# Nanobody substitutions at a thioredoxin surface

The target was thioredoxin: MIIHVSKENFEDEILYSEIPVIVDFWAKWCKPCLAFAPIFEKLSKEYEGKVKFMKCDVEKNKTIADLFDVKSIPTVLIFCDGKIVKRITGNYNLQEMKEILDKIGEKC

The starting binder was a nanobody (VHH): QVQLVESGGGLVQPRGSLRLSCAASGFTEPILGMSWYRQAPGKEREMVSTIGFISGRTNYSDSVKGRFTISRDNAKNTVYLHMNSLKPEDTAVYYCNADPNGEEPWGQGTQVTVSS

The predicted pose of the binder on its target:
Amino acid sequence: MIIHVSKENFEDEILYSEIPVIVDFWAKWCKPCLAFAPIFEKLSKEYEGKVKFMKCDVEKNKTIADLFDVKSIPTVLIFCDGKIVKRITGNYNLQEMKEILDKIGEKC
Amino acid sequence: QVQLVESGGGLVQPRGSLRLSCAASGFTEPILGMSWYRQAPGKEREMVSTIGFISGRTNYSDSVKGRFTISRDNAKNTVYLHMNSLKPEDTAVYYCNADPNGEEPWGQGTQVTVSS
Repeated sequence: MIIHVSKENFEDEILYSEIPVIVDFWAKWCKPCLAFAPIFEKLSKEYEGKVKFMKCDVEKNKTIADLFDVKSIPTVLIFCDGKIVKRITGNYNLQEMKEILDKIGEKC
Repeated sequence: QVQLVESGGGLVQPRGSLRLSCAASGFTEPILGMSWYRQAPGKEREMVSTIGFISGRTNYSDSVKGRFTISRDNAKNTVYLHMNSLKPEDTAVYYCNADPNGEEPWGQGTQVTVSS
């Protein structure tokens, strides 16, 4: 299940997560973000229970996007124990994302 | 260089009050929240209170609930711990921390001594 970021849930979902958290920063006007969305959805099903999947609409959450210095989209942040362990800018394919997530799972 | 500077400790009578301050500087990543920990002689460091910088949510250990209040300066990486109804059991060195898991770095801390 993909969790949609809000001011009310962001800290609790990130800071107190016992599993890694991946956050997709996107907007509806961003064509590369829309192209990535099916890949993100597929990953969310394959890694259910192993990685927490969240999406942050940067237009609805400008303060959060600014806080993490998200200057371009798509940007993906991966958190482990409440700390950023990976920042990915641009589009990655399914296999590239699986390799990243598998590595993160070993270290968290 | 990351620095955490605690201040405001001192000697106080039982049922007295103190206000601790913590200033954080030199962080390259955004601070999402800050915490107060304390360490009494011969004991392990323990969490006292936390505050989230985005949500404003606070948490307290059972031993301090209703007596201590954590707050922050909205414009700064500065947090406060308002300590009321102090007990001798609150005697400890108090540390602030910005790591979500209560890990390094640490400051020098500030001593709080509640007379018995």

The site on thioredoxin comprised helical residues Phe10, Glu11, Asp12, Ile14, Leu15, Tyr16, Ile64, Leu67 and Phe68, strand residues Lys83 and Ile84, and loop residues Lys7, Glu8 and Gly82. Numbering is sequential along each chain and follows no antibody scheme. Every substitution was made in the binder, within its binding loops CDR1, CDR2 and CDR3, and each variant was built on and compared with the best design so far. All structures and effects described here were predicted by computation, and none was tested in the laboratory.

1. The pair p.Thr50Arg + p.Pro100Ser, in CDR2 and CDR3, was expected to reduce affinity. It added a long, positive side chain and removed a rigid ring. Neither the starting design nor this variant could be placed reliably on the target, so no contact explained the result, and the starting design was kept.

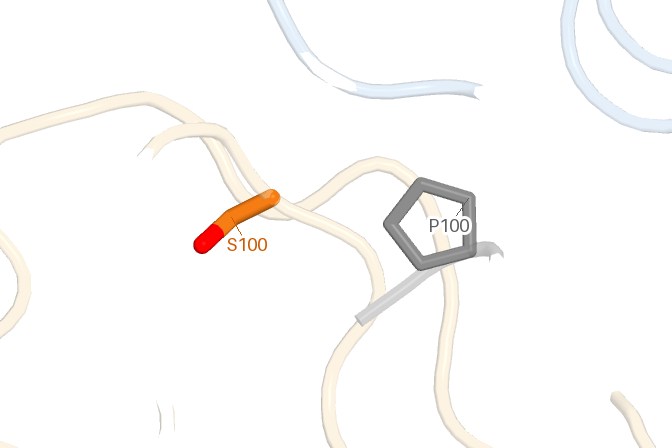
Close-up of p.Pro100Ser with the old binder laid onto the new pose, old side chain gray and new orange; target residues, blue elsewhere, were too distant to draw. Each close-up shows one of several predicted models, with close polar atoms joined by dashes; some don't hold up in repeat predictions, and the text doesn't count them.

2. In CDR1, p.Glu29Trp was also expected to reduce affinity. A large aromatic ring replaced a negative charge, but the binder's position was uncertain both before and after, which left the cause open. The substitution was dropped.

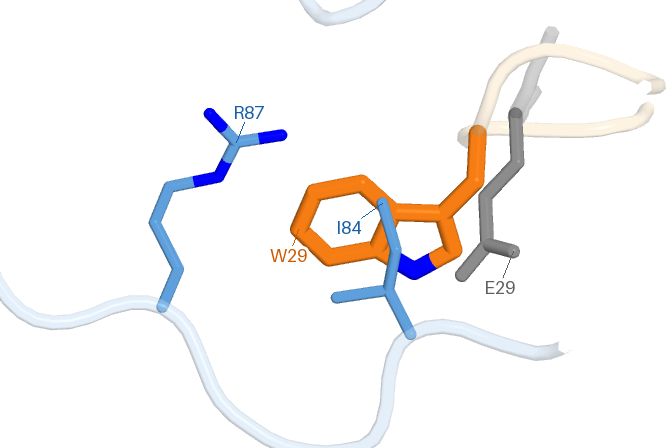
The binder's p.Glu29Trp with target Ile84 and Arg87.

3. The CDR1 substitution p.Gly33Ile was expected to enhance affinity. The binder now took up a defined position, with Ile33 resting against target Leu15. Glycine has no side chain to offer a leucine, whereas isoleucine supplies a branched hydrocarbon surface and restricts the backbone, and either effect may have helped to seat the loop. This became the best design so far.

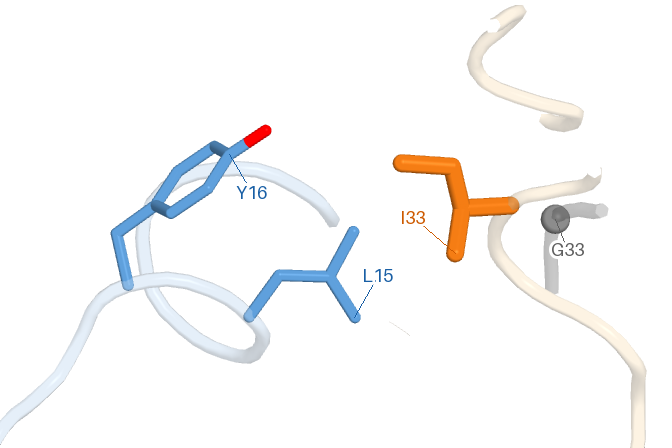
The binder's p.Gly33Ile with target Leu15 and Tyr16.

4. A large reduction in affinity was expected from p.Gly52Asn + p.Arg57His, both in CDR2. Binder Gly52 had only grazed target Glu11, while Arg57 had formed a salt bridge with target Asp12. The variant had no dependable binding mode and was discarded. Histidine, shorter than arginine and mostly neutral, probably could not maintain the bridge, although the pair did not separate the two effects.

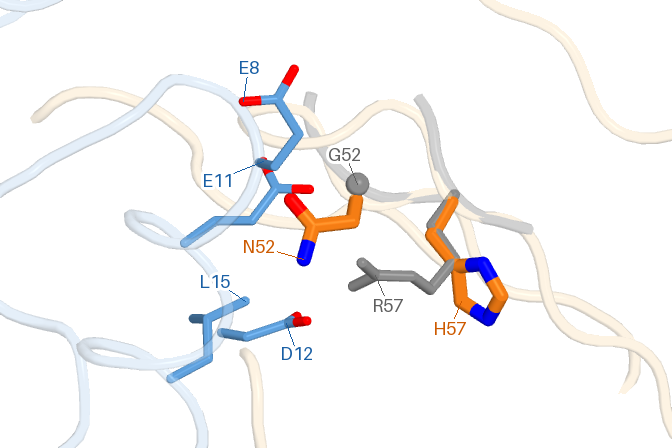
The p.Gly52Asn + p.Arg57His variant laid onto the earlier pose, with target Glu8, Glu11, Asp12 and Leu15.

5. On its own, p.Ile54Thr in CDR2 was expected to reduce affinity. Binder Ile54 had nestled among target Lys7, Phe10, Glu11, Ile64 and Leu67, with a backbone hydrogen bond to Glu11. Threonine keeps the branching but is smaller and carries a hydroxyl, probably a poor exchange beside so much nonpolar surface. The placement became uncertain, and Ile54 stayed.

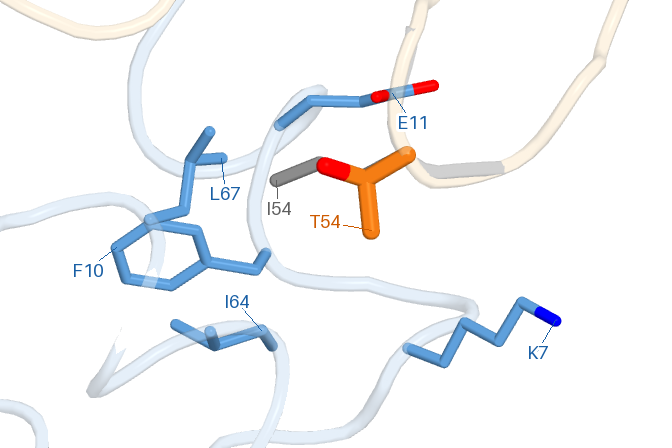
The p.Ile54Thr variant laid onto the earlier pose, with target Lys7, Phe10, Glu11, Ile64 and Leu67.

6. At the same position, p.Ile54Ser was likewise expected to reduce affinity. Serine offers even less hydrocarbon to target Phe10, Ile64 and Leu67, and again no clear complex emerged. Both polar replacements could in principle have made the backbone hydrogen bond, which suggested that the isoleucine side chain itself mattered. It was retained.

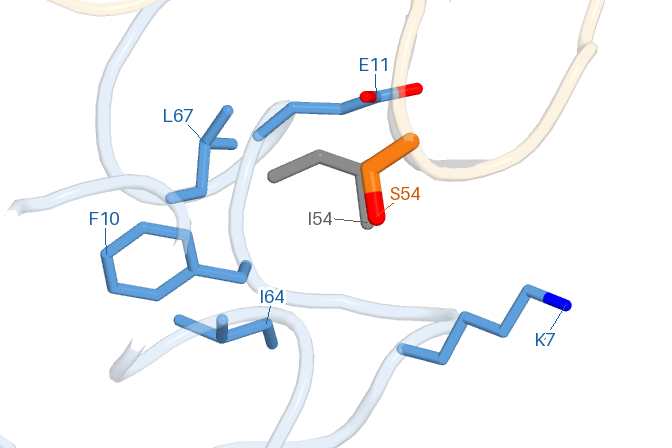
The p.Ile54Ser variant laid onto the earlier pose, with target Lys7, Phe10, Glu11, Ile64 and Leu67.

7. The neighbouring substitution p.Ser55His was expected to reduce affinity sharply. Binder Ser55 had hydrogen-bonded to target Glu11 through both its backbone and its side chain. A small hydroxyl can meet a carboxylate close to the main chain, a geometry that an imidazole ring probably could not reproduce. The variant lacked a reliable placement and was set aside.

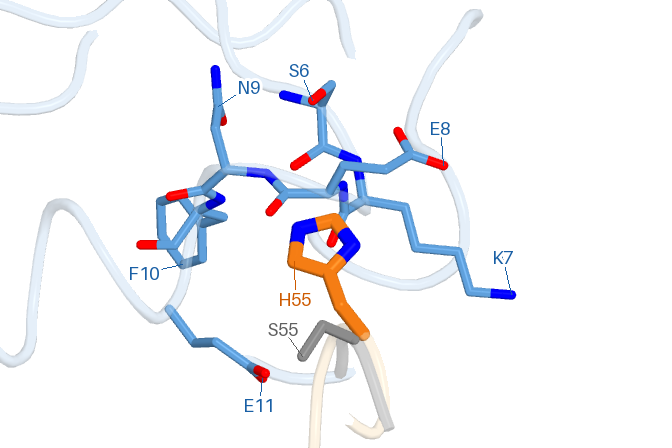
The p.Ser55His variant overlaid on the earlier pose, with target residues Ser6 through Glu11.

8. With p.Pro100Trp in CDR3, affinity was expected to be greatly reduced. Binder Pro100 had lain against target Leu15, whereas the tryptophan variant could not be positioned with confidence. Extra nonpolar surface was not enough: the indole may have been too bulky, or the loop may have needed proline's constraint. Pro100 remained.

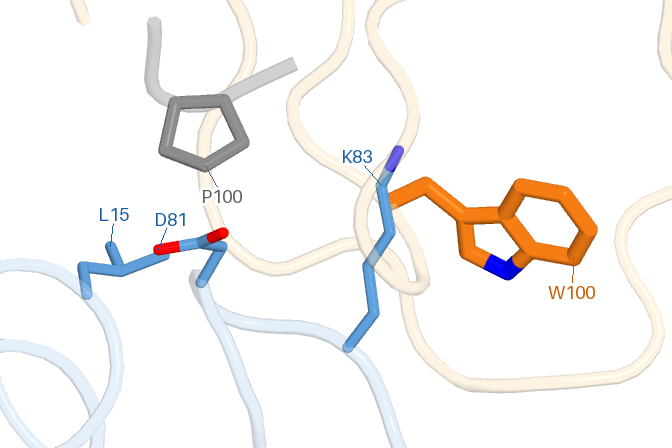
The p.Pro100Trp variant overlaid on the earlier pose, with target Leu15, Asp81 and Lys83.

9. The CDR2 pair p.Gly52His + p.Ile54His was expected to reduce affinity markedly. Binder Gly52 had brushed target Glu11 and Ile54 had covered the patch around target Phe10, but neither histidine could be assigned trustworthy contacts. Losing Ile54 was a plausible cause, given variants 5 and 6, though His52 may have contributed. Neither was kept.

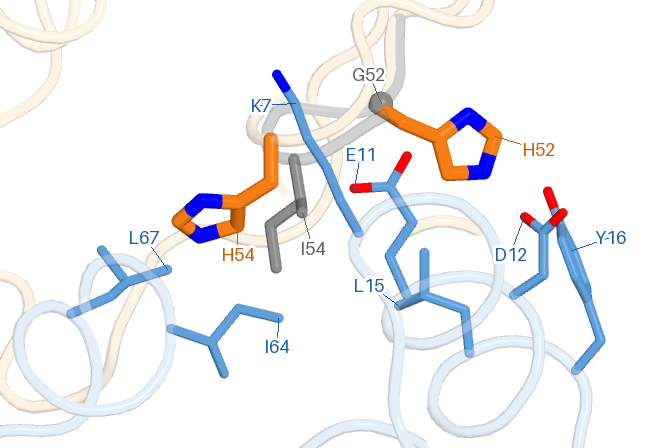
The p.Gly52His + p.Ile54His variant laid onto the earlier pose, with target residues including Glu11, Leu15, Tyr16, Ile64 and Leu67.

10. Reduced affinity was expected for p.Ser55Arg in CDR2. The serine's hydrogen bonds to target Glu11 gave way to an ill-defined complex, and the substitution was dropped. Arginine might seem a natural partner for glutamate, but this result and the histidine result together suggested that a compact hydrogen-bonding group counted for more here than opposite charge.

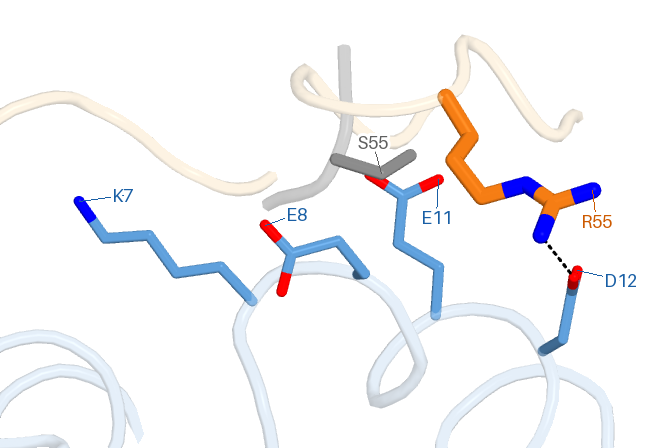
The binder's p.Ser55Arg with target Lys7, Glu8, Glu11 and Asp12.

11. Spanning CDR2 and CDR3, p.Arg57Asn + p.Asp99Leu was expected to reduce affinity. Salt bridges had joined binder Arg57 to target Asp12 and binder Asp99 to target Lys83. Both replacements were uncharged, and the variant had no convincing orientation on the target. The cost could not be divided between them, and both were discarded.

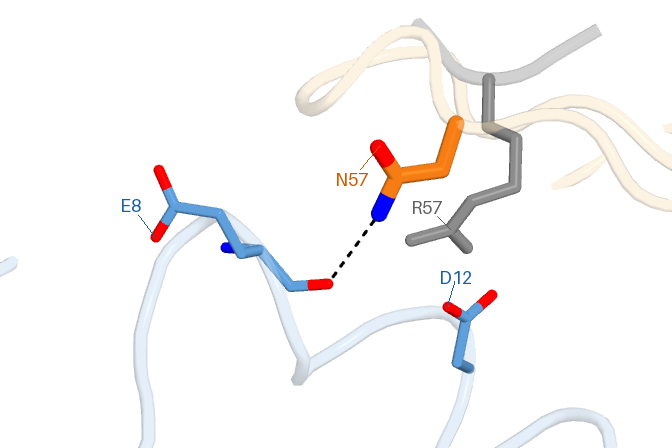
The binder's p.Arg57Asn with target Glu8 and Asp12.

12. The CDR2 pair p.Gly52Tyr + p.Phe53Leu was expected to enhance affinity greatly. Where glycine had hardly reached target Glu11, Tyr52 lay against Glu11, Leu15 and Tyr16 and hydrogen-bonded to Tyr16. Binder Leu53 preserved the backbone hydrogen bond to Glu11, and binder Pro100 gained contact with Tyr16. Tyrosine's ring and hydroxyl seemed well matched to this partly polar surface, although neither substitution was tried alone. Both joined Ile33 in the best design so far.

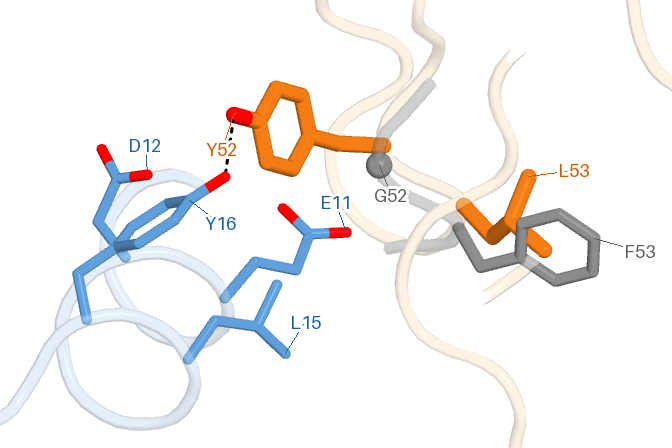
The binder's p.Gly52Tyr + p.Phe53Leu with target Glu11, Asp12, Leu15 and Tyr16.

13. In CDR1, p.Glu29Met was expected to reduce affinity strongly. Binder Glu29 had rested against target Lys83 and Ile84 and hydrogen-bonded to the Ile84 backbone. Met29 kept only the Lys83 contact, and the binder shifted. Methionine is a poor hydrogen-bond acceptor, so the carboxylate had probably helped to fasten the loop to this strand. Glu29 stayed.

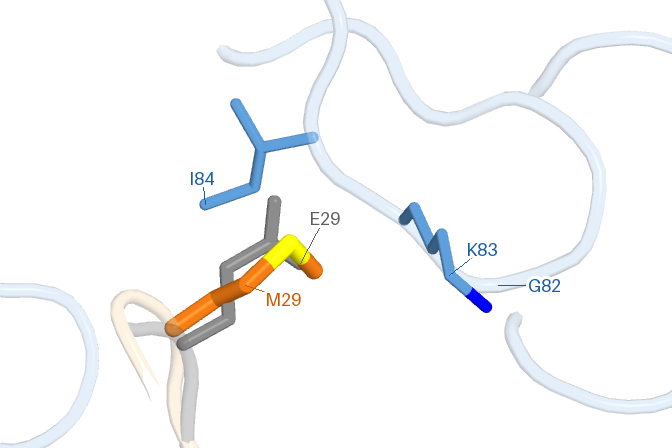
The binder's p.Glu29Met with target Gly82, Lys83 and Ile84.

14. A steep reduction in affinity was expected from p.Pro100Leu in CDR3. Binder Pro100 by now touched both Leu15 and Tyr16 of the target, and with leucine the binding mode became uncertain. As with tryptophan, a hydrophobic replacement did not suffice, pointing to proline's compact shape or backbone restraint. Proline was kept.

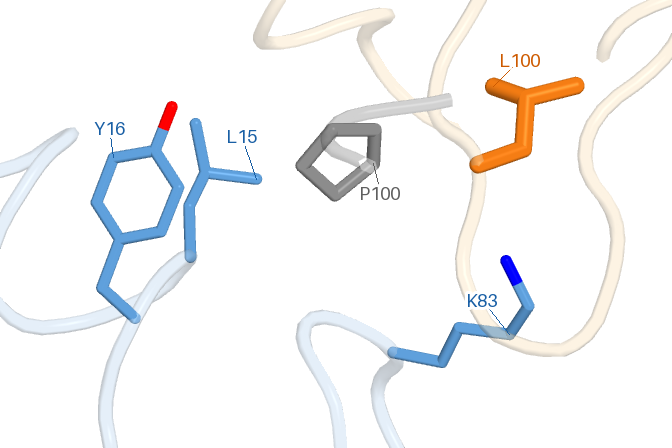
The p.Pro100Leu variant laid onto the earlier pose, with target Leu15, Tyr16 and Lys83.

15. The adjacent substitution p.Asp99Gly was expected to enhance affinity. Binder Asp99 had once paired with target Lys83, but after variant 12 it had no persistent target contact, and Gly99 had none either. The contacts therefore did not explain the gain, though glycine may have let CDR3 settle more comfortably. Gly99 was carried into the best design so far.

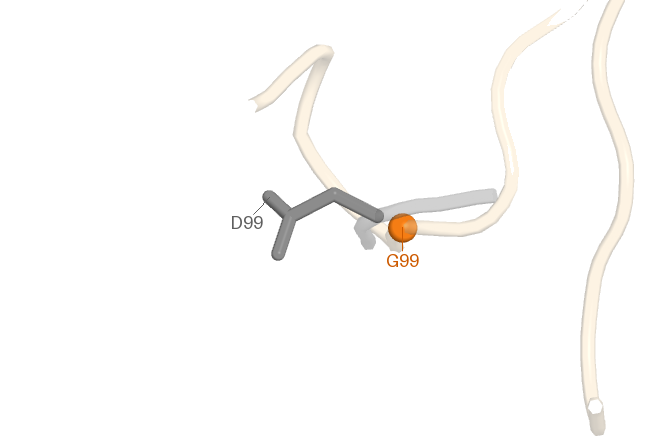
The binder's p.Asp99Gly, with no target residue near enough to draw.

16. Made alone, p.Arg57His in CDR2 was expected to reduce affinity substantially. The salt bridge to target Asp12 disappeared, and His57 found no lasting partner. This isolated a substitution from variant 4, albeit in a later design, and supported the inference that arginine's reach and charge mattered. Arg57 was retained.

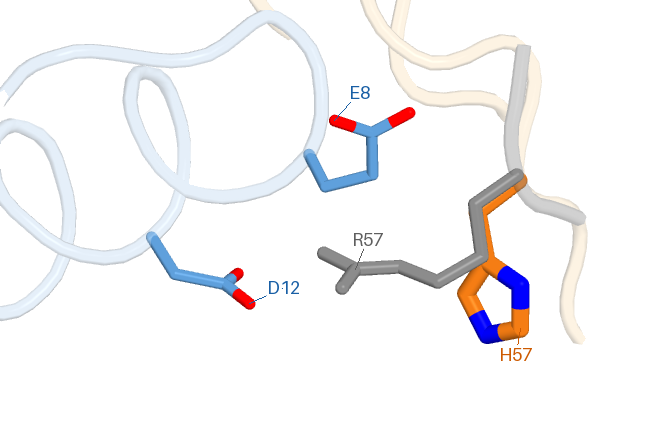
The binder's p.Arg57His with target Glu8 and Asp12.

17. Across CDR1 and CDR2, p.Leu32Lys + p.Ile54Val was expected to reduce affinity severely. Binder Leu32 had sat against target Phe10, Ile14, Leu15 and Phe68, with Ile54 on the adjoining patch. Lysine would bring a charge into nonpolar surroundings, while valine would shorten the reach toward target Ile64 and Leu67. Either could have accounted for the loss of a defined complex, and neither was kept.

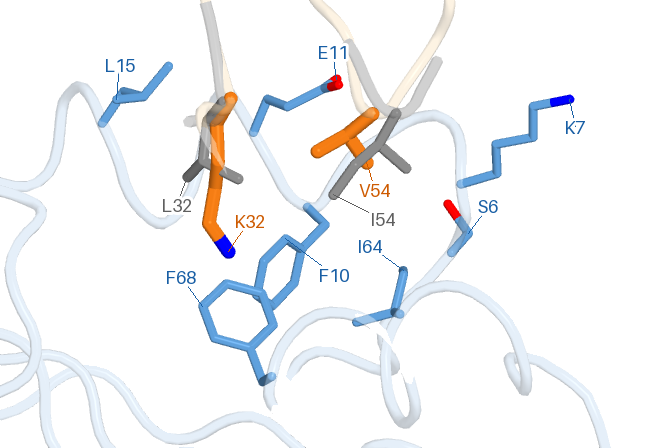
The p.Leu32Lys + p.Ile54Val variant overlaid on the earlier pose, with target residues including Phe10, Leu15, Ile64 and Phe68.

18. For p.Ser55Glu + p.Arg57Tyr in CDR2, much reduced affinity was expected. The old residues had supplied hydrogen bonds to target Glu11 and the salt bridge to Asp12, whereas the variant could not be placed reliably. Adding a negative charge and removing a positive one beside these acidic residues probably disfavoured the interaction, though the separate effects were unknown. The pair was dropped.

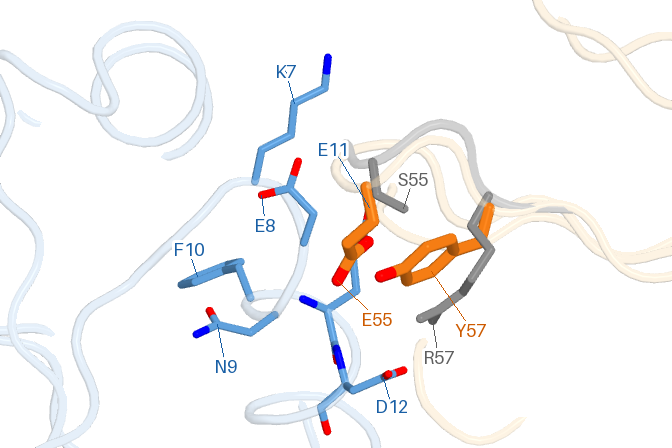
The p.Ser55Glu + p.Arg57Tyr variant overlaid on the earlier pose, with target residues Lys7 through Asp12.

The best design overall was variant 15, carrying p.Gly33Ile + p.Gly52Tyr + p.Phe53Leu + p.Asp99Gly. Together these were expected to enhance affinity greatly over the start, and the interface was predicted with confidence.

Its sequence was: QVQLVESGGGLVQPRGSLRLSCAASGFTEPILIMSWYRQAPGKEREMVSTIYLISGRTNYSDSVKGRFTISRDNAKNTVYLHMNSLKPEDTAVYYCNAGPNGEEPWGQGTQVTVSS

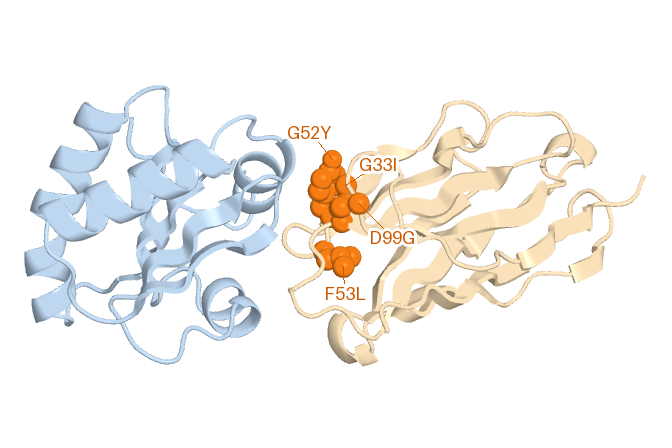
The whole final complex, with thioredoxin pale blue, the binder pale orange and side chains that differ from the start as orange spheres.

Against this target, the predictions favoured nonpolar side chains over the hydrophobic surface of the helices. Binder Leu32 and Ile54 covered the area around target Phe10, Ile33 met Leu15, and Pro100 met Leu15 and Tyr16. Binder Pro30, never varied, lay against Leu67 and Phe68. Binder Tyr52, introduced together with Leu53, added an aromatic surface and a hydrogen bond to target Tyr16. Glycine was preferred to aspartate at binder position 99, without any steady contact.

Around that core, the predictions favoured closely fitted polar partners: binder Glu29 accepting a hydrogen bond from the target's Ile84 backbone, the small Ser55 and the backbone of positions 53 to 55 holding target Glu11, and the long, positive Arg57 reaching target Asp12. They disfavoured polar replacements for Ile54, larger residues in place of Ser55 or Pro100, and loss of the Glu29 carboxylate or the Arg57 charge. Lysine at position 32 and glutamate at position 55 also looked worth avoiding, although each was seen only alongside another substitution.